The target is an AsnC/Lrp transcription regulator ligand binding domain-containing protein from Chloroflexota.

Target sequence: MTKKAFVLINTAEGKAREVSDSIKQRNGVVSAHTVTGPYDVIAVVEAEDFTEMGNIVTAKIAHISGVDRWTVCAEHH

Starting nanobody, numbered sequentially along the chain: EVQLVESGGGLVQTGDSLRLSCAASGSVLGNYVMAWFRQAPGKQRELVARVFPDGSTNYADFAKVRFTISRDTAKQTVYLQMSSLRPEDTAVYYCAVSGIFDEYWGQGTQVTVSS

Structure prediction before any mutation:
Amino acid sequence: MTKKAFVLINTAEGKAREVSDSIKQRNGVVSAHTVTGPYDVIAVVEAEDFTEMGNIVTAKIAHISGVDRWTVCAEHH
Amino acid sequence: EVQLVESGGGLVQTGDSLRLSCAASGSVLGNYVMAWFRQAPGKQRELVARVFPDGSTNYADFAKVRFTISRDTAKQTVYLQMSSLRPEDTAVYYCAVSGIFDEYWGQGTQVTVSS
């Protein structure tokens, strides 16, 4: 059973679209969206377990130039 | 529980160098990302540099040339070597460690660069 999370991202000044476009290309990312409010990009991520989720967030998304911080909100049922 | 203690801040002149240190107490797992952030008065906290568990690094554009992040895994310590300091580098510098769902911050160390 796959797990879904919403990754709330703050980017460096002026980098939201660039970051969103880069995030969309990573395996495990279902979608990425530039948004208004306290965050700059929200990504939807799916993984088999929390180990894979961590790999997507800390190894793939966080390496993208312009990603400053992330907050991971796992889908709750 | 993880506690982070920054040190090495101070008042310096334009062109000087400074080395910031951040020591983690408690158990920091090898899969945590370690980073330096800074916050100038009236501005949002911004990433300076980070080092990943595999040793790779990532820098903000303003930091790429003048700053170097490194770590001593055995001592659970991360460093920020700052060179060619400018007045615009004046800020409180914060150490952070981040996992998937958790994040720990130090108290910050003031760096002030005078003309």

All structures and binding changes here are computed predictions, not measurements.

In round 1, F52L, S56T and N58T yield a binder predicted to grip the target less firmly than the starting design. In CDR2, S56 hydrogen-bonded to the target's H63 side chain and N58 to its backbone. Both threonines lose these bonds, which may outweigh the extra packing of L52 on the target's A59.

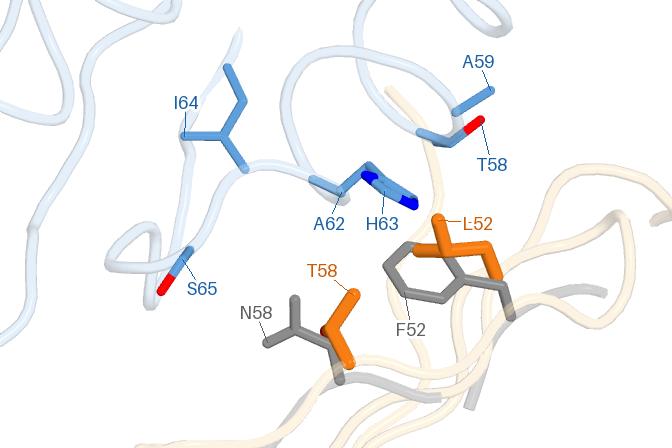
F52L and N58T beside target A59, A62 and H63, with old side chains gray, new ones orange and target residues blue. Throughout, dashed lines are the polar contacts of just the one model drawn; the text goes by what most predictions agree on, which may be fewer bonds.

Against the starting design, round 2's F52S, S56N and F101L are predicted to leave a far poorer binder. No reliable pose emerges. F52 covered the target's A62 and H63, and F101 in CDR3 its F50 and V72, so shrinking both aromatics plausibly removes too much nonpolar surface.

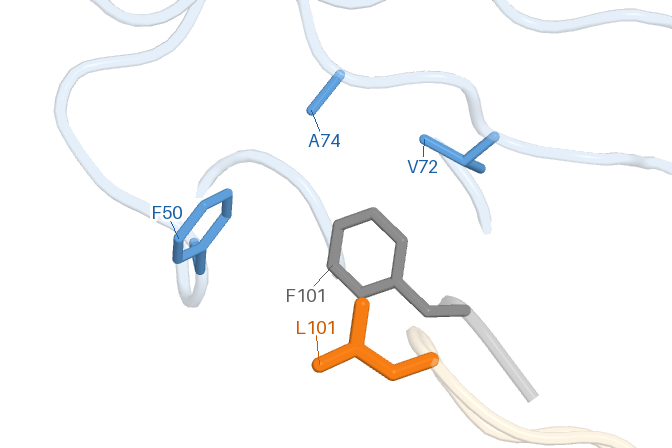
F101L overlaid on the earlier pose, near target F50, V72 and A74.

In round 3, S56H and I100S may render the binder far less potent, and the model cannot place it convincingly. Histidine might crowd the target's H63, while serine is a small, polar substitute for a CDR3 isoleucine that lay against the target's G54 and V72.

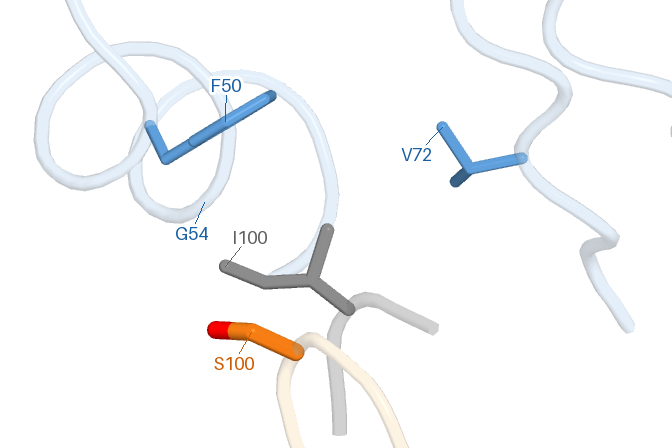
I100S overlaid on the earlier pose, near target F50, G54 and V72.

Round 4's G99R and I100F make the predicted interaction weaker. F100 adds contact with the target's F50 and M53, but position 99 loses its backbone hydrogen bond to the target's W70. The binder's S98 also leaves W70, and F101 leaves the target's F50. The bulky ring may be displacing the loop.

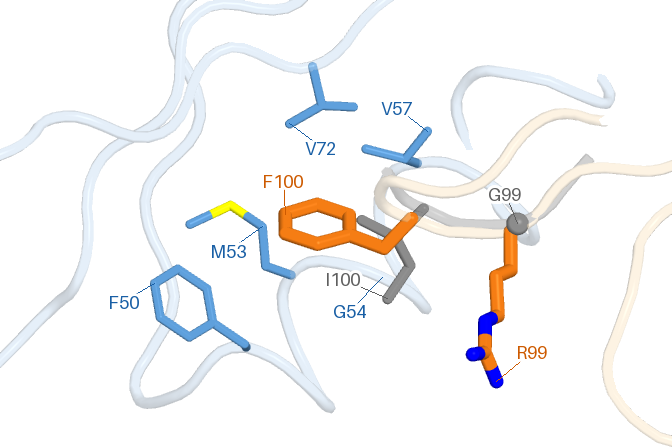
I100F and G99R, with target F50, M53, G54 and V72.

In round 5, V33I and G99R yield a binder predicted to grip more firmly, and it becomes the best design so far. In CDR1, I33 touches the target's T58 and W70 as valine did, perhaps filling the space better. R99 keeps the backbone bond to W70, and I100 reaches the target's M53. S98 and F101 lose the same contacts as in round 4, so that round's trouble more likely came from F100 and the broken bond.

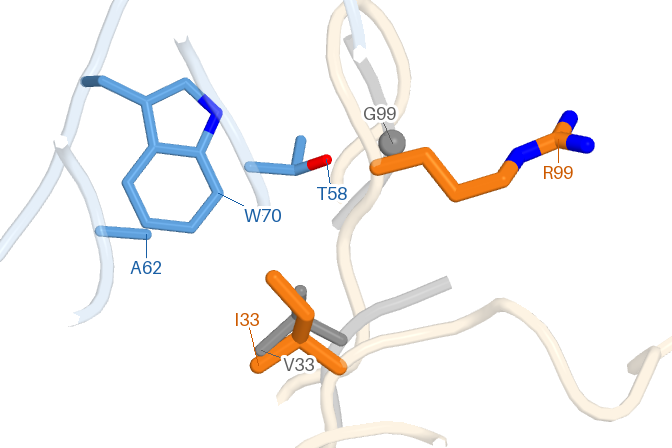
V33I and G99R, with target T58, A62 and W70.

Against this new best design, round 6's F52Y, S56D and N58D are predicted to leave a much poorer binder, with no dependable pose. Aspartate's side chain normally cannot donate a hydrogen bond as N58 did to the target's H63 backbone, and two nearby negative charges may be costly to bury.

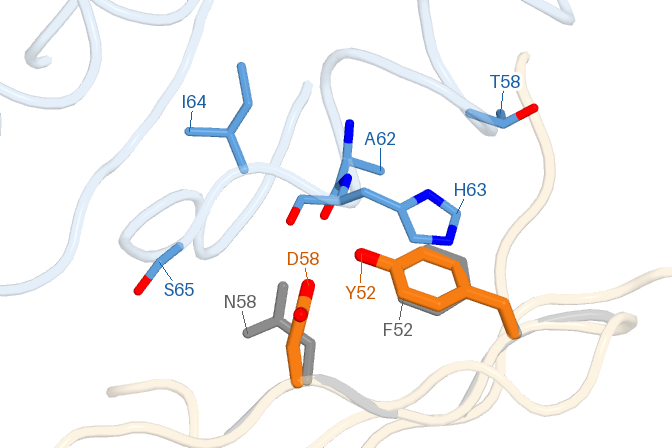
F52Y and N58D overlaid on the earlier pose, near target A62, H63 and S65.

In round 7, F52Y and S98T may render the binder far less potent. Y52 adds a hydrogen bond to the target's A62 backbone and T98 rests against its W70, yet R99 loses its backbone bond to W70. The new contacts may come at the expense of how CDR3 sits.

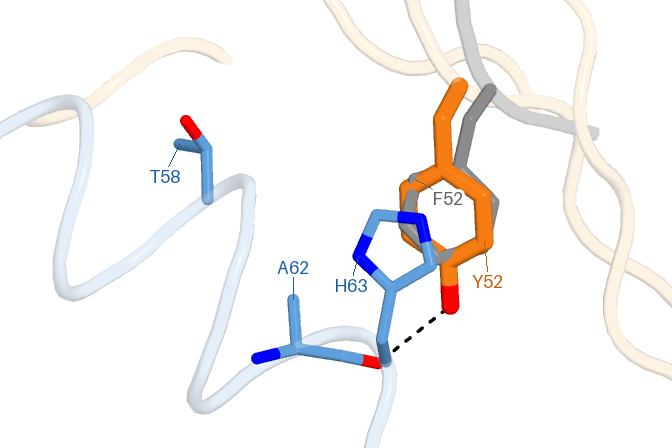
F52Y beside target T58, A62 and H63.

Round 8's R99T and I100L make the predicted interaction stronger, and both are carried forward. T99 retains the backbone bond to the target's W70, while L100 adds the target's V57 to M53, G54 and V72. S98 and F101 recover their packing, and N58 gains a bond to the target's A62 backbone. Leucine, branching farther from the backbone than isoleucine, may fit this nonpolar patch better.

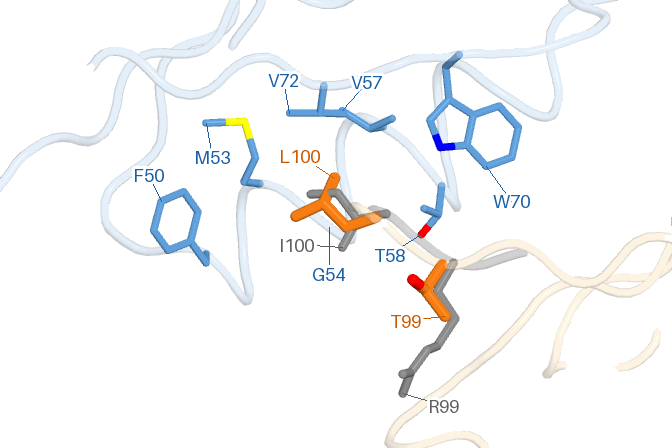
I100L and R99T, with target M53, V57, W70 and V72.

In round 9, F52L and E103Q yield a binder expected to grip far less firmly than the best design so far. L52 still meets the target's A62 and H63, but neutral Q103 gives up the salt bridge from CDR3 to the target's R69. S98 and T99 also lose their contacts with the target's W70, suggesting that the charge pair helps hold the loop down.

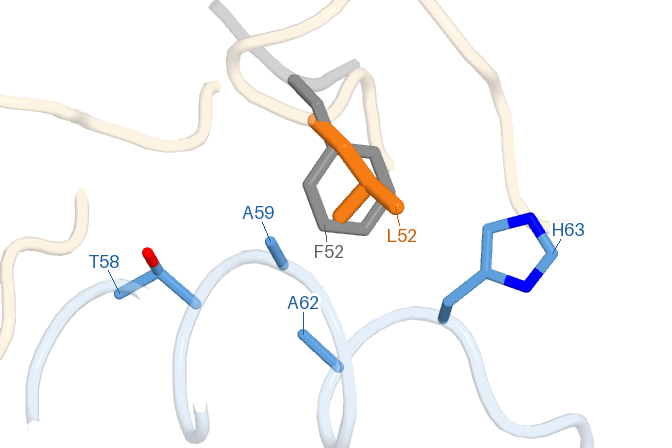
F52L beside target A59, A62 and H63.

Round 10's S56D and S98I are predicted to leave a far poorer binder, which the model cannot position reliably. The serines touched the target's H63 and W70, respectively. A charge at the first site or a branched side chain at the second could be responsible.

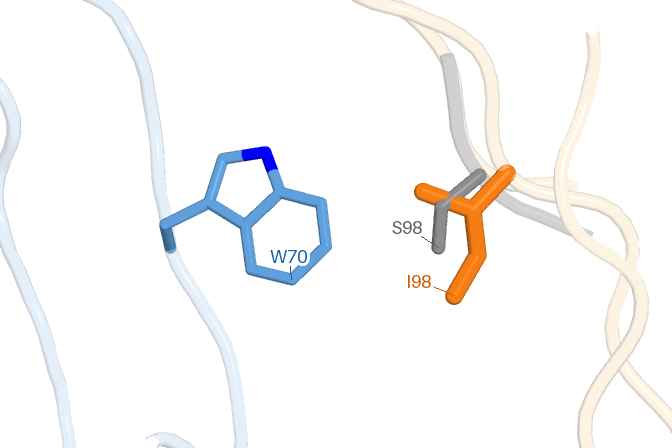
S98I beside target W70.

In round 11, I33T and F101I may render the binder much less potent, again without a credible pose. Threonine brings a hydroxyl to the packing against the target's T58 and W70, and isoleucine lacks the flat ring that met its F50 and V72. Either could loosen the nonpolar contact.

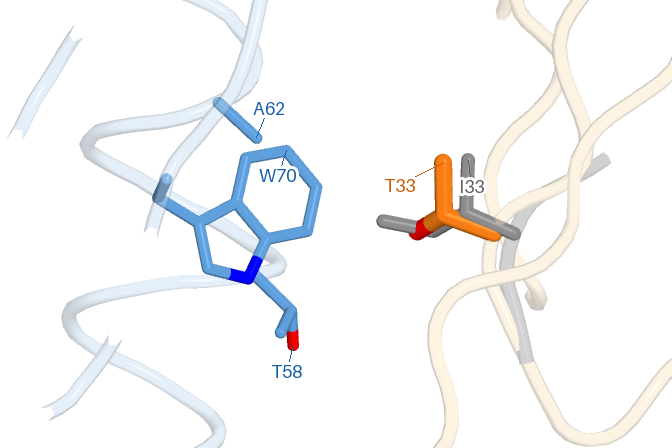
I33T overlaid on the earlier pose, near target T58, A62 and W70.

Round 12's R50K and L100P make the predicted interaction far weaker, with no trustworthy pose. In CDR2, R50 bonded to the backbone of the target's V67 and D68 and lay against its W70. Lysine keeps the charge but lacks arginine's flat array of hydrogen bond donors, while proline shortens the side chain at 100 and constrains the loop.

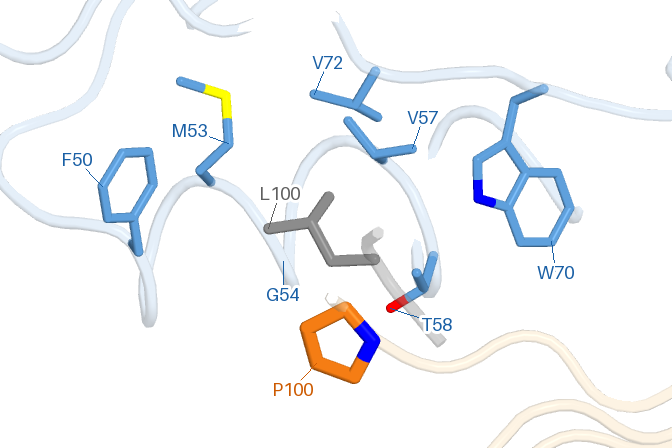
L100P overlaid on the earlier pose, near target M53, V57, W70 and V72.

In round 13, V28S, M34P and N58L yield a binder predicted to grip more firmly, and it becomes the best design so far. L58 trades backbone bonds to the target's A62 and H63 for packing on its H63 and S65, while R50 loses its bond to the target's V67. Nonpolar packing can apparently replace asparagine's bonds here. Positions 28 and 34 make no lasting target contact but could reshape CDR1, so the credit cannot be assigned.

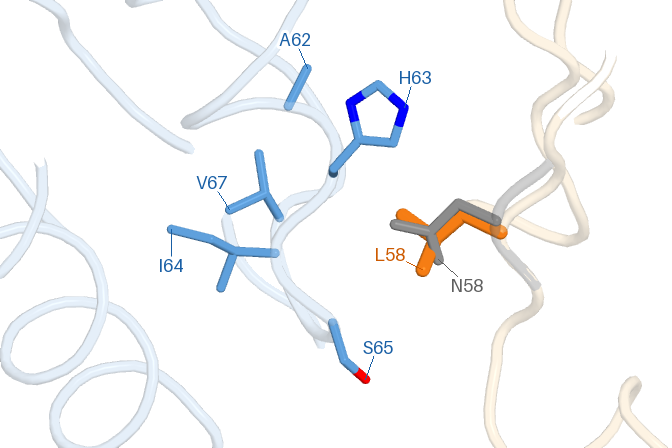
N58L beside target A62, H63 and S65.

Round 14's L29I, G30S and T99R are predicted to leave binding essentially unchanged, and are not kept. The two CDR1 positions stay off the target, and R99 makes the same backbone bond to the target's W70 as threonine. The backbone seems to matter more than the side chain at 99.

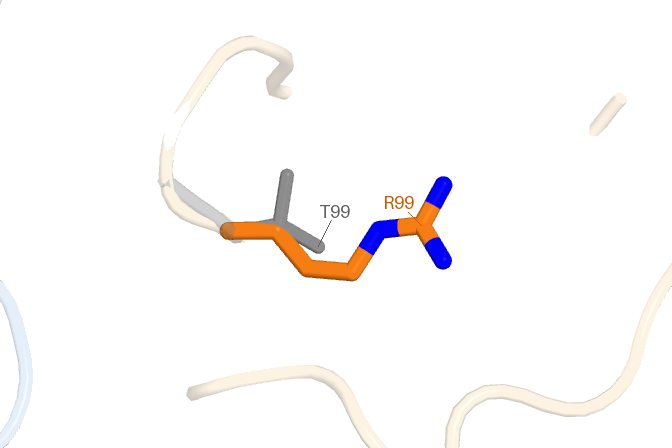
T99R, with no target residue near enough to draw.

In round 15, L58I and L100M may leave the binder about equally potent, so the best design so far stands. I58 keeps the target's H63 but loses its S65. M100 swaps the target's V57 for its F50 and retains a backbone bond to W70 that L100 also makes by now. Both sites appear to accept similarly sized nonpolar side chains.

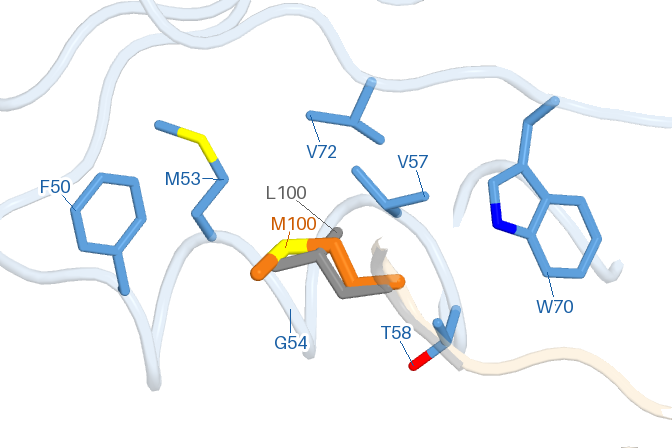
L100M among target F50, M53, V57 and V72.

Round 16's S56L and E103D make the predicted interaction much weaker, and no convincing pose remains. Leucine cannot form serine's hydrogen bond to the target's H63, and aspartate, though still negative, may be too short to reach its R69.

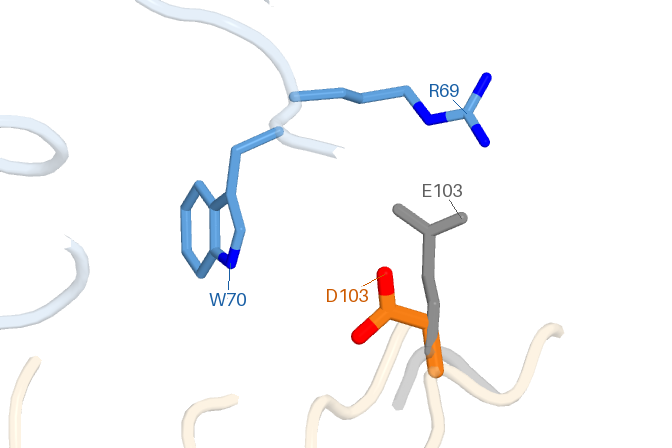
E103D overlaid on the earlier pose, near target R69 and W70.

In round 17, R50I and L58V yield a binder expected to grip far less firmly, with its placement unresolved. Isoleucine cannot replace arginine's bond to the target's D68 backbone, and valine offers less surface to its H63 and S65.

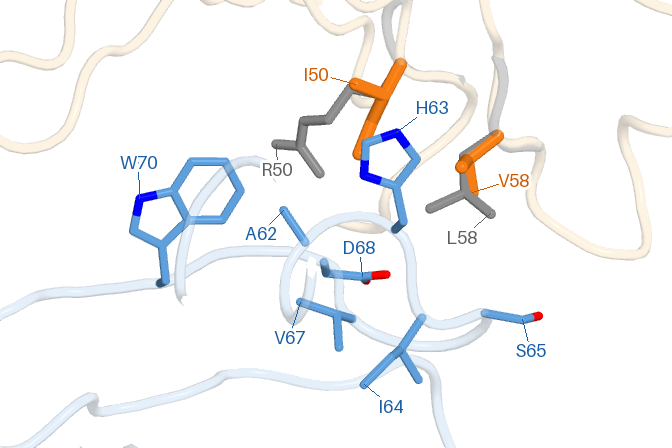
L58V and R50I overlaid on the earlier pose, near target H63, S65, D68 and W70.

Round 18's R50M and L100M are predicted to leave a far poorer binder, also lacking a reliable pose. M100 was tolerated in round 15, so suspicion falls on M50, which could pack on the target's W70 but cannot donate arginine's bond to the D68 backbone.

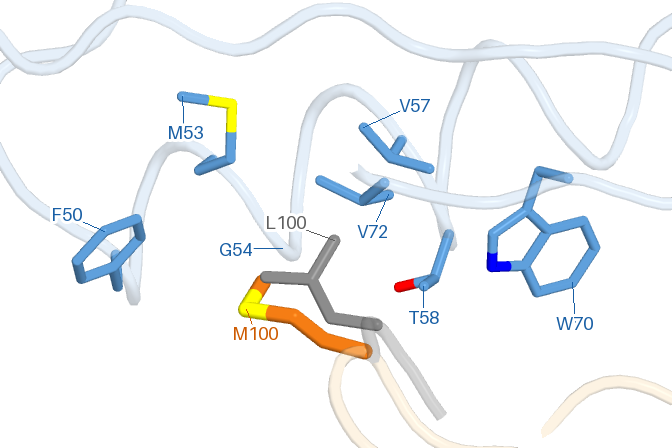
L100M overlaid on the earlier pose, near target F50, M53, V57 and V72.

The best design overall comes from round 13 and carries V28S, V33I, M34P, N58L, G99T and I100L. It is predicted to bind far more strongly than the start, with a confidently modelled interface.

Final sequence: EVQLVESGGGLVQTGDSLRLSCAASGSSLGNYIPAWFRQAPGKQRELVARVFPDGSTLYADFAKVRFTISRDTAKQTVYLQMSSLRPEDTAVYYCAVSTLFDEYWGQGTQVTVSS

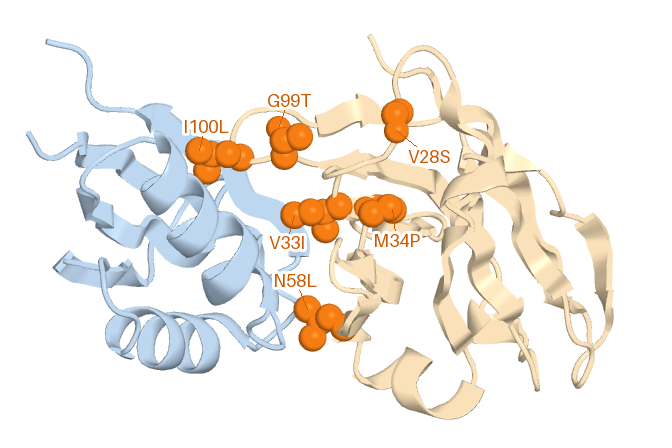
The final complex, with the target pale blue, the binder pale orange and side chains that differ from the start as orange spheres.

The predictions favor a binder that combines nonpolar packing with well-placed polar anchors, although no substitution was tested alone. The target's W70 is central, met by the binder's I33, R50 and S98 and by the backbone at 99 and 100. Position 99 accepts threonine or arginine provided its backbone bond survives. The target's patch around F50, M53, V57 and V72 suits leucine or methionine at binder position 100, with phenylalanine at 101. Around the target's H63, the favored binder residues are phenylalanine at 52, a small hydrogen-bonding serine at 56, and leucine or isoleucine at 58.

The predictions also favor keeping the binder's R50 for the target's D68 backbone and E103 for its R69. The framework contacts, never varied, persist: F37, L47 and W105 against the target's D68 and R69, and D61 paired with its K15. Treat replacements of the binder's R50, F52, S56, F101 or E103 warily, since every variant containing one fared worse, even when the change looked conservative. The same holds for serine, proline or phenylalanine at 100 and branched side chains at 98. Extra contacts did not rescue any variant that lost the backbone bond from position 99 to the target's W70.